The starting design was a 94-residue minibinder modelled against the acyl-CoA thioester hydrolase YbgC. All structures and effects on binding described here were computed, not measured.

Target sequence: MREAPARPAVHSLPVRVYYEDTDAGGVLYHASHVRFFERGRTEFLRSAGILQSELNAAPAAERVLFVVRRMTIDYLKPAFLDDLLSVETVVREITGTRVSMGQTLLRGDMPLATAEVLVVAIGADLRPVRVPDAIAARLSAPQHGQD

Starting binder: GDHDVFFRVTIELEFSAKEGKFVLAEFEVQVFAPGDDTVESTKMKRNGNTVIVTVRFSSGRVLRMRFDIEVEEDADGDYNDDIEVRPASPDDDQ

In silico complex, binder last:
């Protein structure tokens, strides 16, 4: 019996819209989407067992940081104060030094914004390095939970 | 931006050896007008990591947006890209 193929992990992070995230009219400020997406990526990495602080603390020859090289954001619909949103994150592809990620900001099932994020692994000298195999395996593994 | 206007922003960062950090390399915005309106012009004005976008529509509507793109290393050595977007005001004539 062939086991079912592993699907890419779909991590989901709940985010509540607070006053600090909105303009005077209670509408989610466009910059907040970027912060929500960043939190989603950070928690996705954490759920995969990847803590950037631990990677940065590694000896210089082994140090790997992940930085955003490109981000394309589609702003589709507004969000409002007290909305409970979710940020979904998936890895689309890992190629050499690069990790391509897709993210969606949702209210229920309604997409409010989407992002395509190209992340590059860099070493201590801030030059691109190959994504370590152990990290690539963790990023490709099925999720064990969301939190 | 305007709540009934769909738009797409593409931001590309590049490492600057001179500055020792990632900086804004490319910025692109596409704006899609609602209904029968059309985009007549898009003007972008960049000053460092700030981009002001002014879009004029055939209806006479004007959409102005300010993007503040900050890329910095936090105390743990993790790079963060923080992008602030707000409607531009007349006083944002930069």
């Amino acid at each position: 019996m062939r086991e079912a193929p592993a699907r890419p992990a779909v991590h989901s992070l709940p985010v509540r819209v607070y006053y600090e995230d909105t303009d005077a009219g209670g509408v989610l400020y466009h910059a907040s989407h970027v912060r929500f997406f960043e939190r989603g990526r950070t928690e996705f990495l954490r759920s995969a067992g990847i803590l950037q602080s631990e990677l940065n603390a590694a000896p210089a020859a082994e140090r790997v940081l992940f930085v955003v090289r490109r981000m394309t954001i589609d702003y589709l619909k507004p969000a409002f104060l007290d909305d409970l949103l979710s940020v979904e994150t998936v890895v689309r592809e890992i190629t050499g030094t690069r990790v391509s990620m897709g993210q969606t900001l949702l209210r229920g099932d309604m997409p409010l914004a989407t992002a395509e994020v190209l992340v590059v692994a860099i070493g201590a000298d801030l030059r691109p390095v190959r994504v370590p195999d152990a990290i690539a395996a963790r990023l490709s593994a099925p999720q064990h939970g969301q939190d | 931006g305007d709540h009934d206007v769909f738009f797409r922003v593409t931001i590309e960062l590049e490492f600057s050896a001179k500055e020792g950090k990632f900086v804004l390399a490319e910025f692109e915005v596409q704006v899609f007008a609602p209904g029968d309106d059309t985009v007549e012009s898009t003007k972008m004005k960049r000053n460092g990591n700030t981009v002001i976008v002014t879009v004029r529509f055939s209806s006479g509507r004007v959409l102005r947006m300010r993007f503040d793109i900050e890329v910095e290393e936090d105390a743990d050595g993790d790079y963060n890209d923080d992008i602030e977007v707000r409607p531009a005001s007349p006083d944002d004539d930069q």

The binder's first strand ran along a target strand, with F7, V9, I11 and L13 making backbone hydrogen bonds to target Y75, I73, M71 and R69, respectively. Binder R8 formed a salt bridge with target D74, as binder E12 did with target R69 and R70. On the binder's sixth strand, Y79 and D81 touched target L126 and V68, while I83 and V85 lay against the target helix bearing H30, A31 and V34.

## Mutant 1: D82Y

D82Y left predicted affinity about the same and was not kept. Neither aspartate nor tyrosine at this sixth-strand position made a consistent contact with the target.

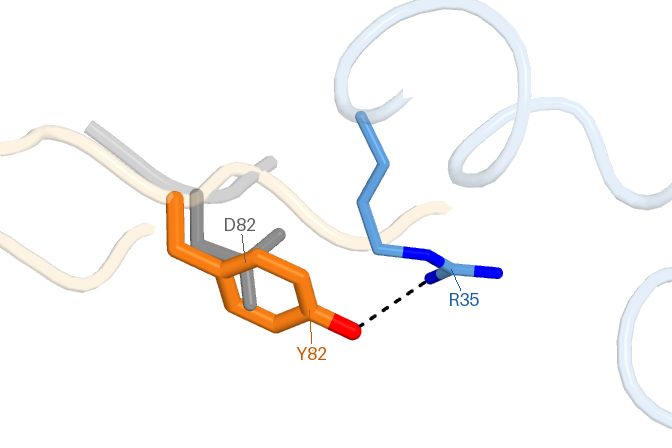
Binder edit D82Y near target R35, with the old side chain in gray, the new one in orange and the target in blue. These views use one predicted model apiece and draw its polar contacts as dashes; the discussion ignores those that don't recur across predictions.

## Mutant 2: R8T+I11V+L13D

With R8T+I11V+L13D, computed binding went down sharply, and the starting design remained the incumbent. The mutant could not be placed reliably on the target. All three edits lay in the first strand, and one removed the arginine paired with target D74, but their effects could not be separated.

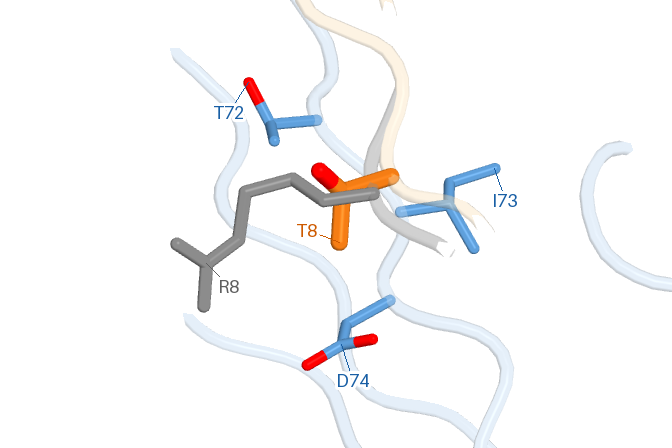
Binder edit R8T with target T72, I73 and D74.

## Mutant 3: G1Y+L13W+V85M

G1Y+L13W+V85M ranked about level with the incumbent and was set aside. Binder Y1 reached target H30, and binder W13 added contact with target V68 while retaining the backbone bonds to R69. Binder M85 still touched target H30 but no longer A31. The larger side chains brought no net predicted benefit.

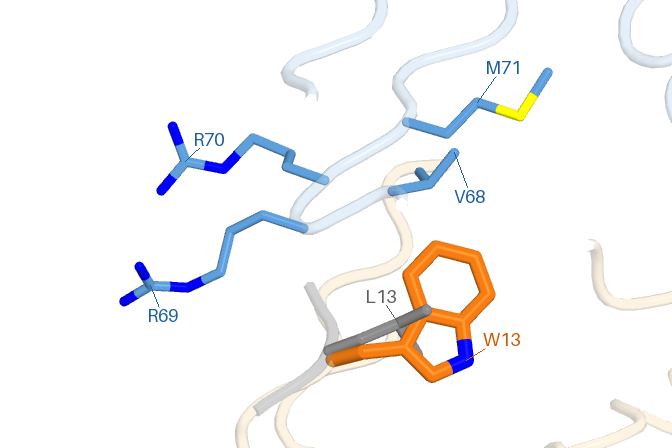
Binder edit L13W with target V68, R69, R70 and M71.

## Mutant 4: R8Y+L13E+V85N

R8Y+L13E+V85N was a far poorer predicted binder and was dropped. No dependable arrangement of the complex emerged. Removing the salt bridge to target D74 while making two hydrophobic positions polar may have been too disruptive, though no single edit could be blamed.

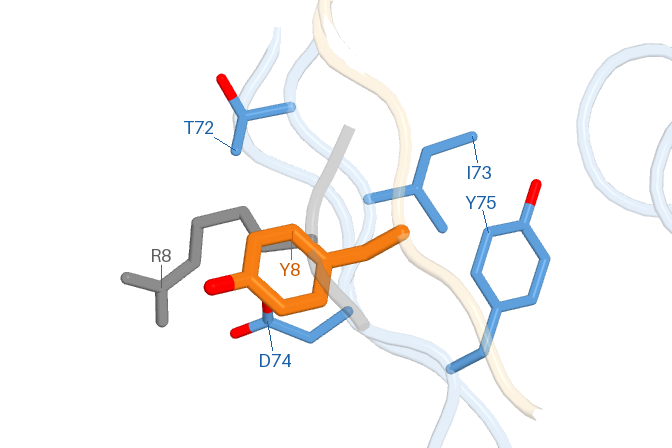
Binder edit R8Y with target T72, I73, D74 and Y75.

## Mutant 5: I11V+D76N+D78N

Predicted affinity increased greatly with I11V+D76N+D78N, which became the incumbent. Binder V11 preserved the backbone bond to target M71. Neither aspartate had engaged the target consistently, but binder N78 now hydrogen-bonded to target Q52 and the F66 backbone, while N76, in a binder loop, grazed the surface around target N56.

Binder Y79 also gained backbone bonds to target F66 and V68, although a few packing contacts elsewhere disappeared. This pairing of the sixth strand plausibly drove the gain, but the credit belonged to the three edits together.

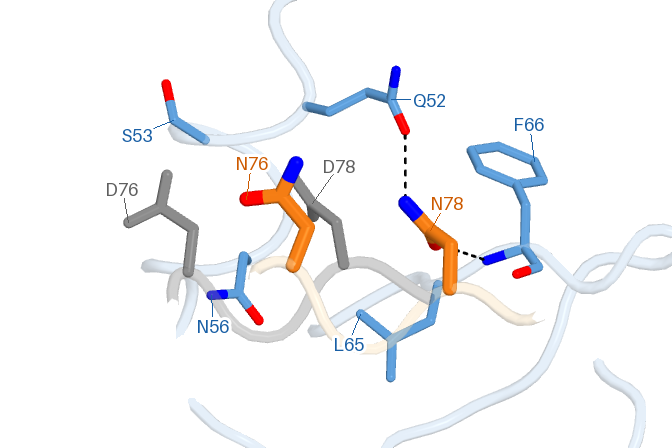
Binder edits D78N and D76N with target Q52, S53, N56, L65 and F66.

## Mutant 6: D81I

D81I was predicted to boost binding and was carried forward. In the incumbent, this sixth-strand aspartate had only brushed target V34 and M71, whereas isoleucine rested against target V68. A nonpolar side chain probably suited that hydrophobic patch better than a charge. Binder N76 also gained a hydrogen bond to target N56.

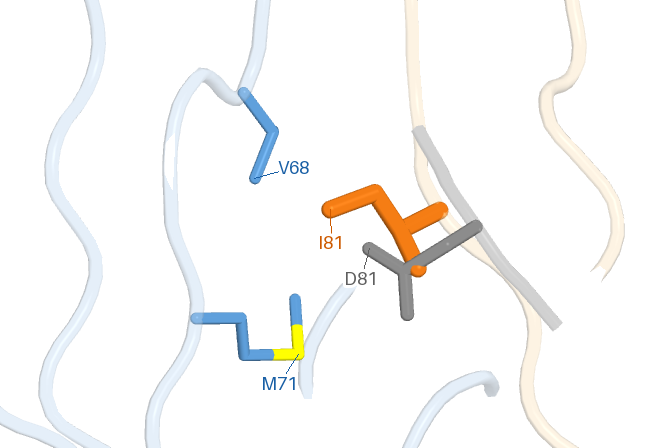
Binder edit D81I with target V68 and M71.

## Mutant 7: F15Y

Computed binding held steady with F15Y, so the incumbent stayed. Either ring at this first-strand position leaned on target L126, and the added hydroxyl found no partner on the target.

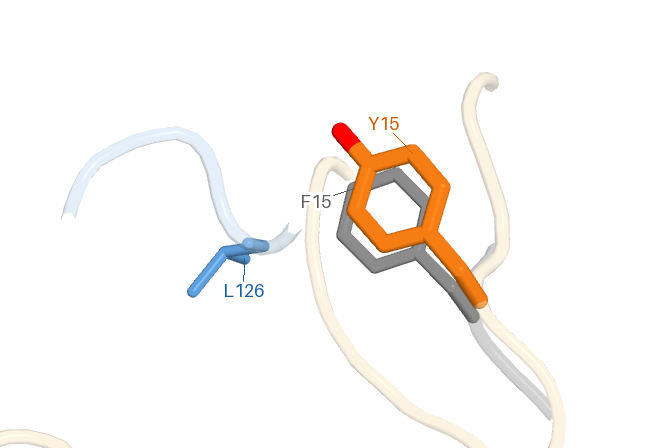
Binder edit F15Y beside target L126.

## Mutant 8: N78Q

N78Q ranked worse and was not retained. Glutamine still hydrogen-bonded to the backbone of target F66, but binder Y79 lost its own bond to that residue, and binder N76 lost its bond to target N56. The extra methylene may have nudged this segment out of alignment, outweighing a new backbone bond between binder I83 and target A31.

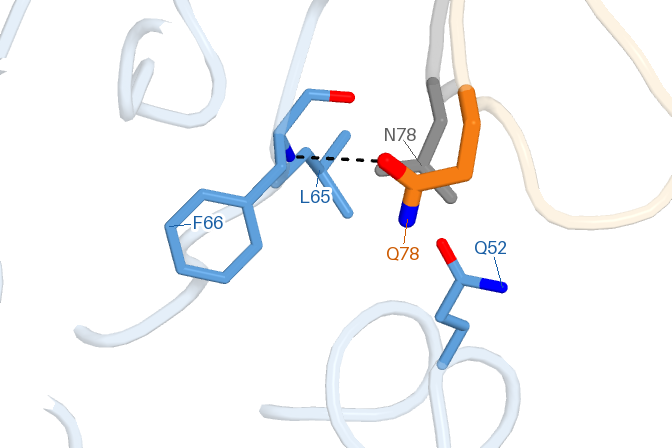
Binder edit N78Q with target Q52, L65 and F66.

## Mutant 9: V11Y

Predicted affinity decreased with V11Y, and valine was kept. Tyrosine maintained the backbone bond to target M71 and added packing against target V68 and M71. However, binder N76 and N78 lost their hydrogen bonds to target N56 and F66, suggesting that a bulky ring on the first strand disturbed the seating of the sixth.

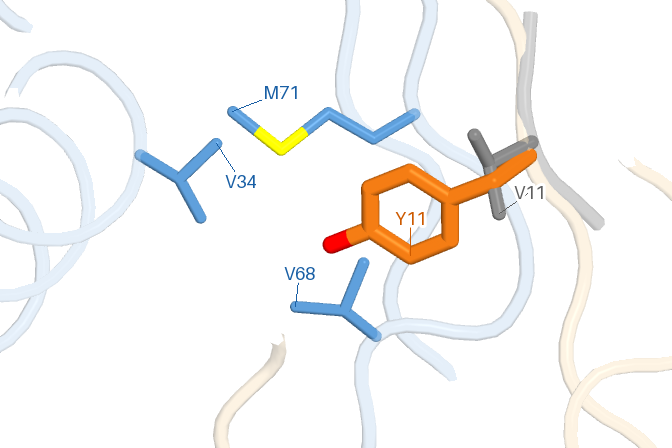
Binder edit V11Y with target V34, V68 and M71.

## Mutant 10: D82Q

D82Q made little difference to predicted affinity and was not adopted. By this stage, binder D82 formed a salt bridge with target R35. Glutamine traded it for a hydrogen bond to E38 on the same target helix, apparently an even exchange.

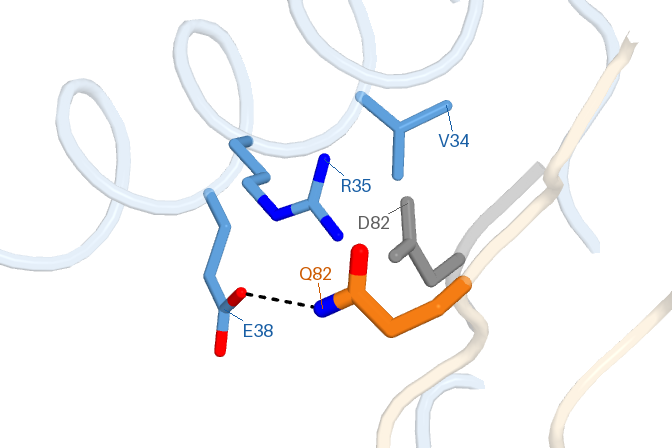
Binder edit D82Q with target V34, R35 and E38.

## Mutant 11: F6A

F6A gave a better predicted binder and became the incumbent. Like phenylalanine, alanine at this first-strand position touched target L76, and binder H3 picked up contact with target V27. The ring was evidently dispensable, but the contacts did not clearly explain the gain.

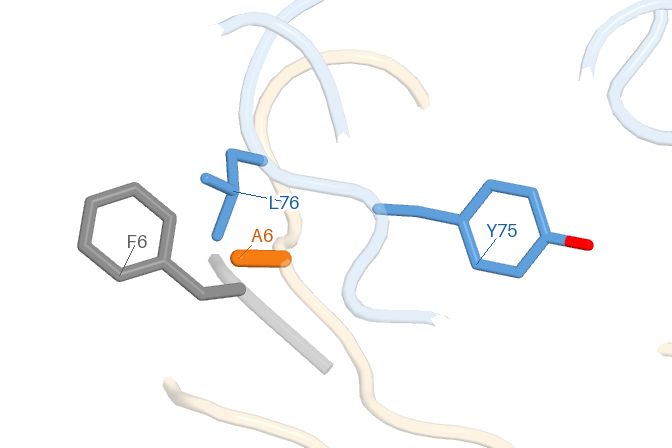
Binder edit F6A with target Y75 and L76.

## Mutant 12: N78Y

N78Y was predicted to diminish binding severely and was discarded. Asparagine had touched target L65 and bonded to the F66 backbone. Tyrosine instead lay against target Q52 and F66 and bonded to the Q52 backbone. Binder Y79 lost its backbone bonds to target F66 and V68, so the ring probably fitted only at the expense of strand pairing.

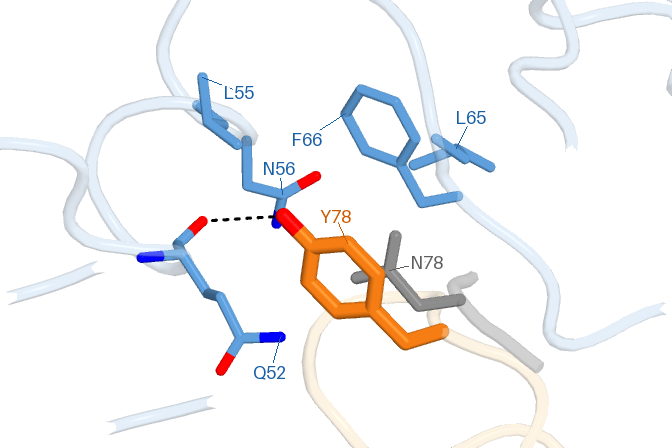
Binder edit N78Y with target Q52, L55, N56, L65 and F66.

## Mutant 13: F7L+L13W+N78D

F7L+L13W+N78D ranked far worse, leaving the incumbent in place. All three positions kept their hydrogen bonds to the target backbone, but binder L7 lacked the phenylalanine's contact with target H30. Binder V9 and F22 also lost packing against target Y75 and I122. Thinner packing or the restored charge at binder position 78 could have contributed, but neither was tested alone.

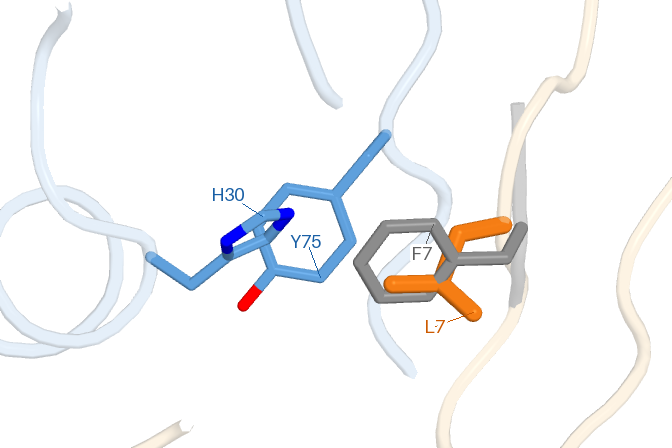
Binder edit F7L with target H30 and Y75.

## Mutant 14: E84L

With E84L, computed binding barely moved, and the edit was left out. Glutamate and leucine both touched target A31 from the sixth strand, suggesting that this contact gained little from a more hydrophobic side chain.

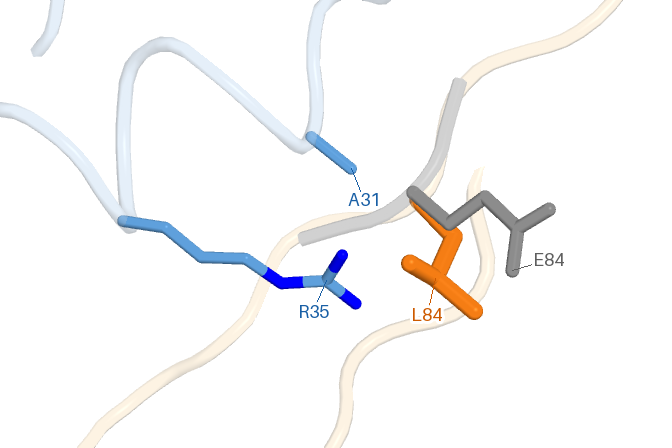
Binder edit E84L with target A31 and R35.

## Mutant 15: R8A+F15H+N76Q

R8A+F15H+N76Q ranked alongside the incumbent and did not replace it. Binder A8 still touched target D74 but gave up the salt bridge and the contact with target T72. Binder H15 and Q76 maintained contact with target L126 and N56. The salt bridge thus seemed inessential, unless the other edits compensated for it.

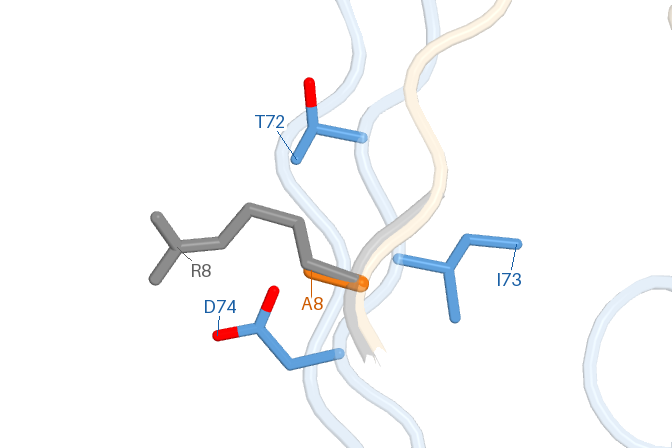
Binder edit R8A with target T72, I73 and D74.

## The final design and the target's preferences

The best design overall was mutant 11, carrying F6A+I11V+D76N+D78N+D81I. It was a far better predicted binder than the start, and its interface was modelled with confidence.

Final binder: GDHDVAFRVTVELEFSAKEGKFVLAEFEVQVFAPGDDTVESTKMKRNGNTVIVTVRFSSGRVLRMRFDIEVEEDANGNYNIDIEVRPASPDDDQ

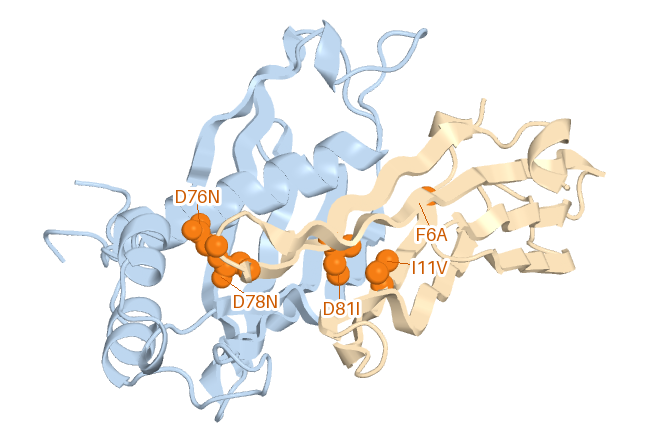
The whole final complex, with the target in pale blue, the binder in pale orange and the side chains that differ from the start as orange spheres.

The predictions favored backbone pairing through two binder strands: F7, V9, V11 and L13 along the target stretch from Y75 to R69, and binder Y79 against target F66 and V68. Asparagine was preferred at binder position 78, where it bonded to the target F66 backbone. Isoleucine suited binder position 81, facing target V68 and M71, and compact side chains fared well at positions 6 and 11. The best design also kept an aromatic ring at binder position 7, against target H30 and Y75, and a neutral amide at 76, beside target N56.

Binder positions 15, 82 and 84 tolerated the substitutions tried. The predictions argued against longer or bulkier residues at 78, large rings at 6 and 11, and aspartate at 81. Acidic residues at 13 or 78 were also suspect, though only on the evidence of combined edits. Added side-chain contact was not favored when it cost hydrogen bonds around binder N78 and Y79.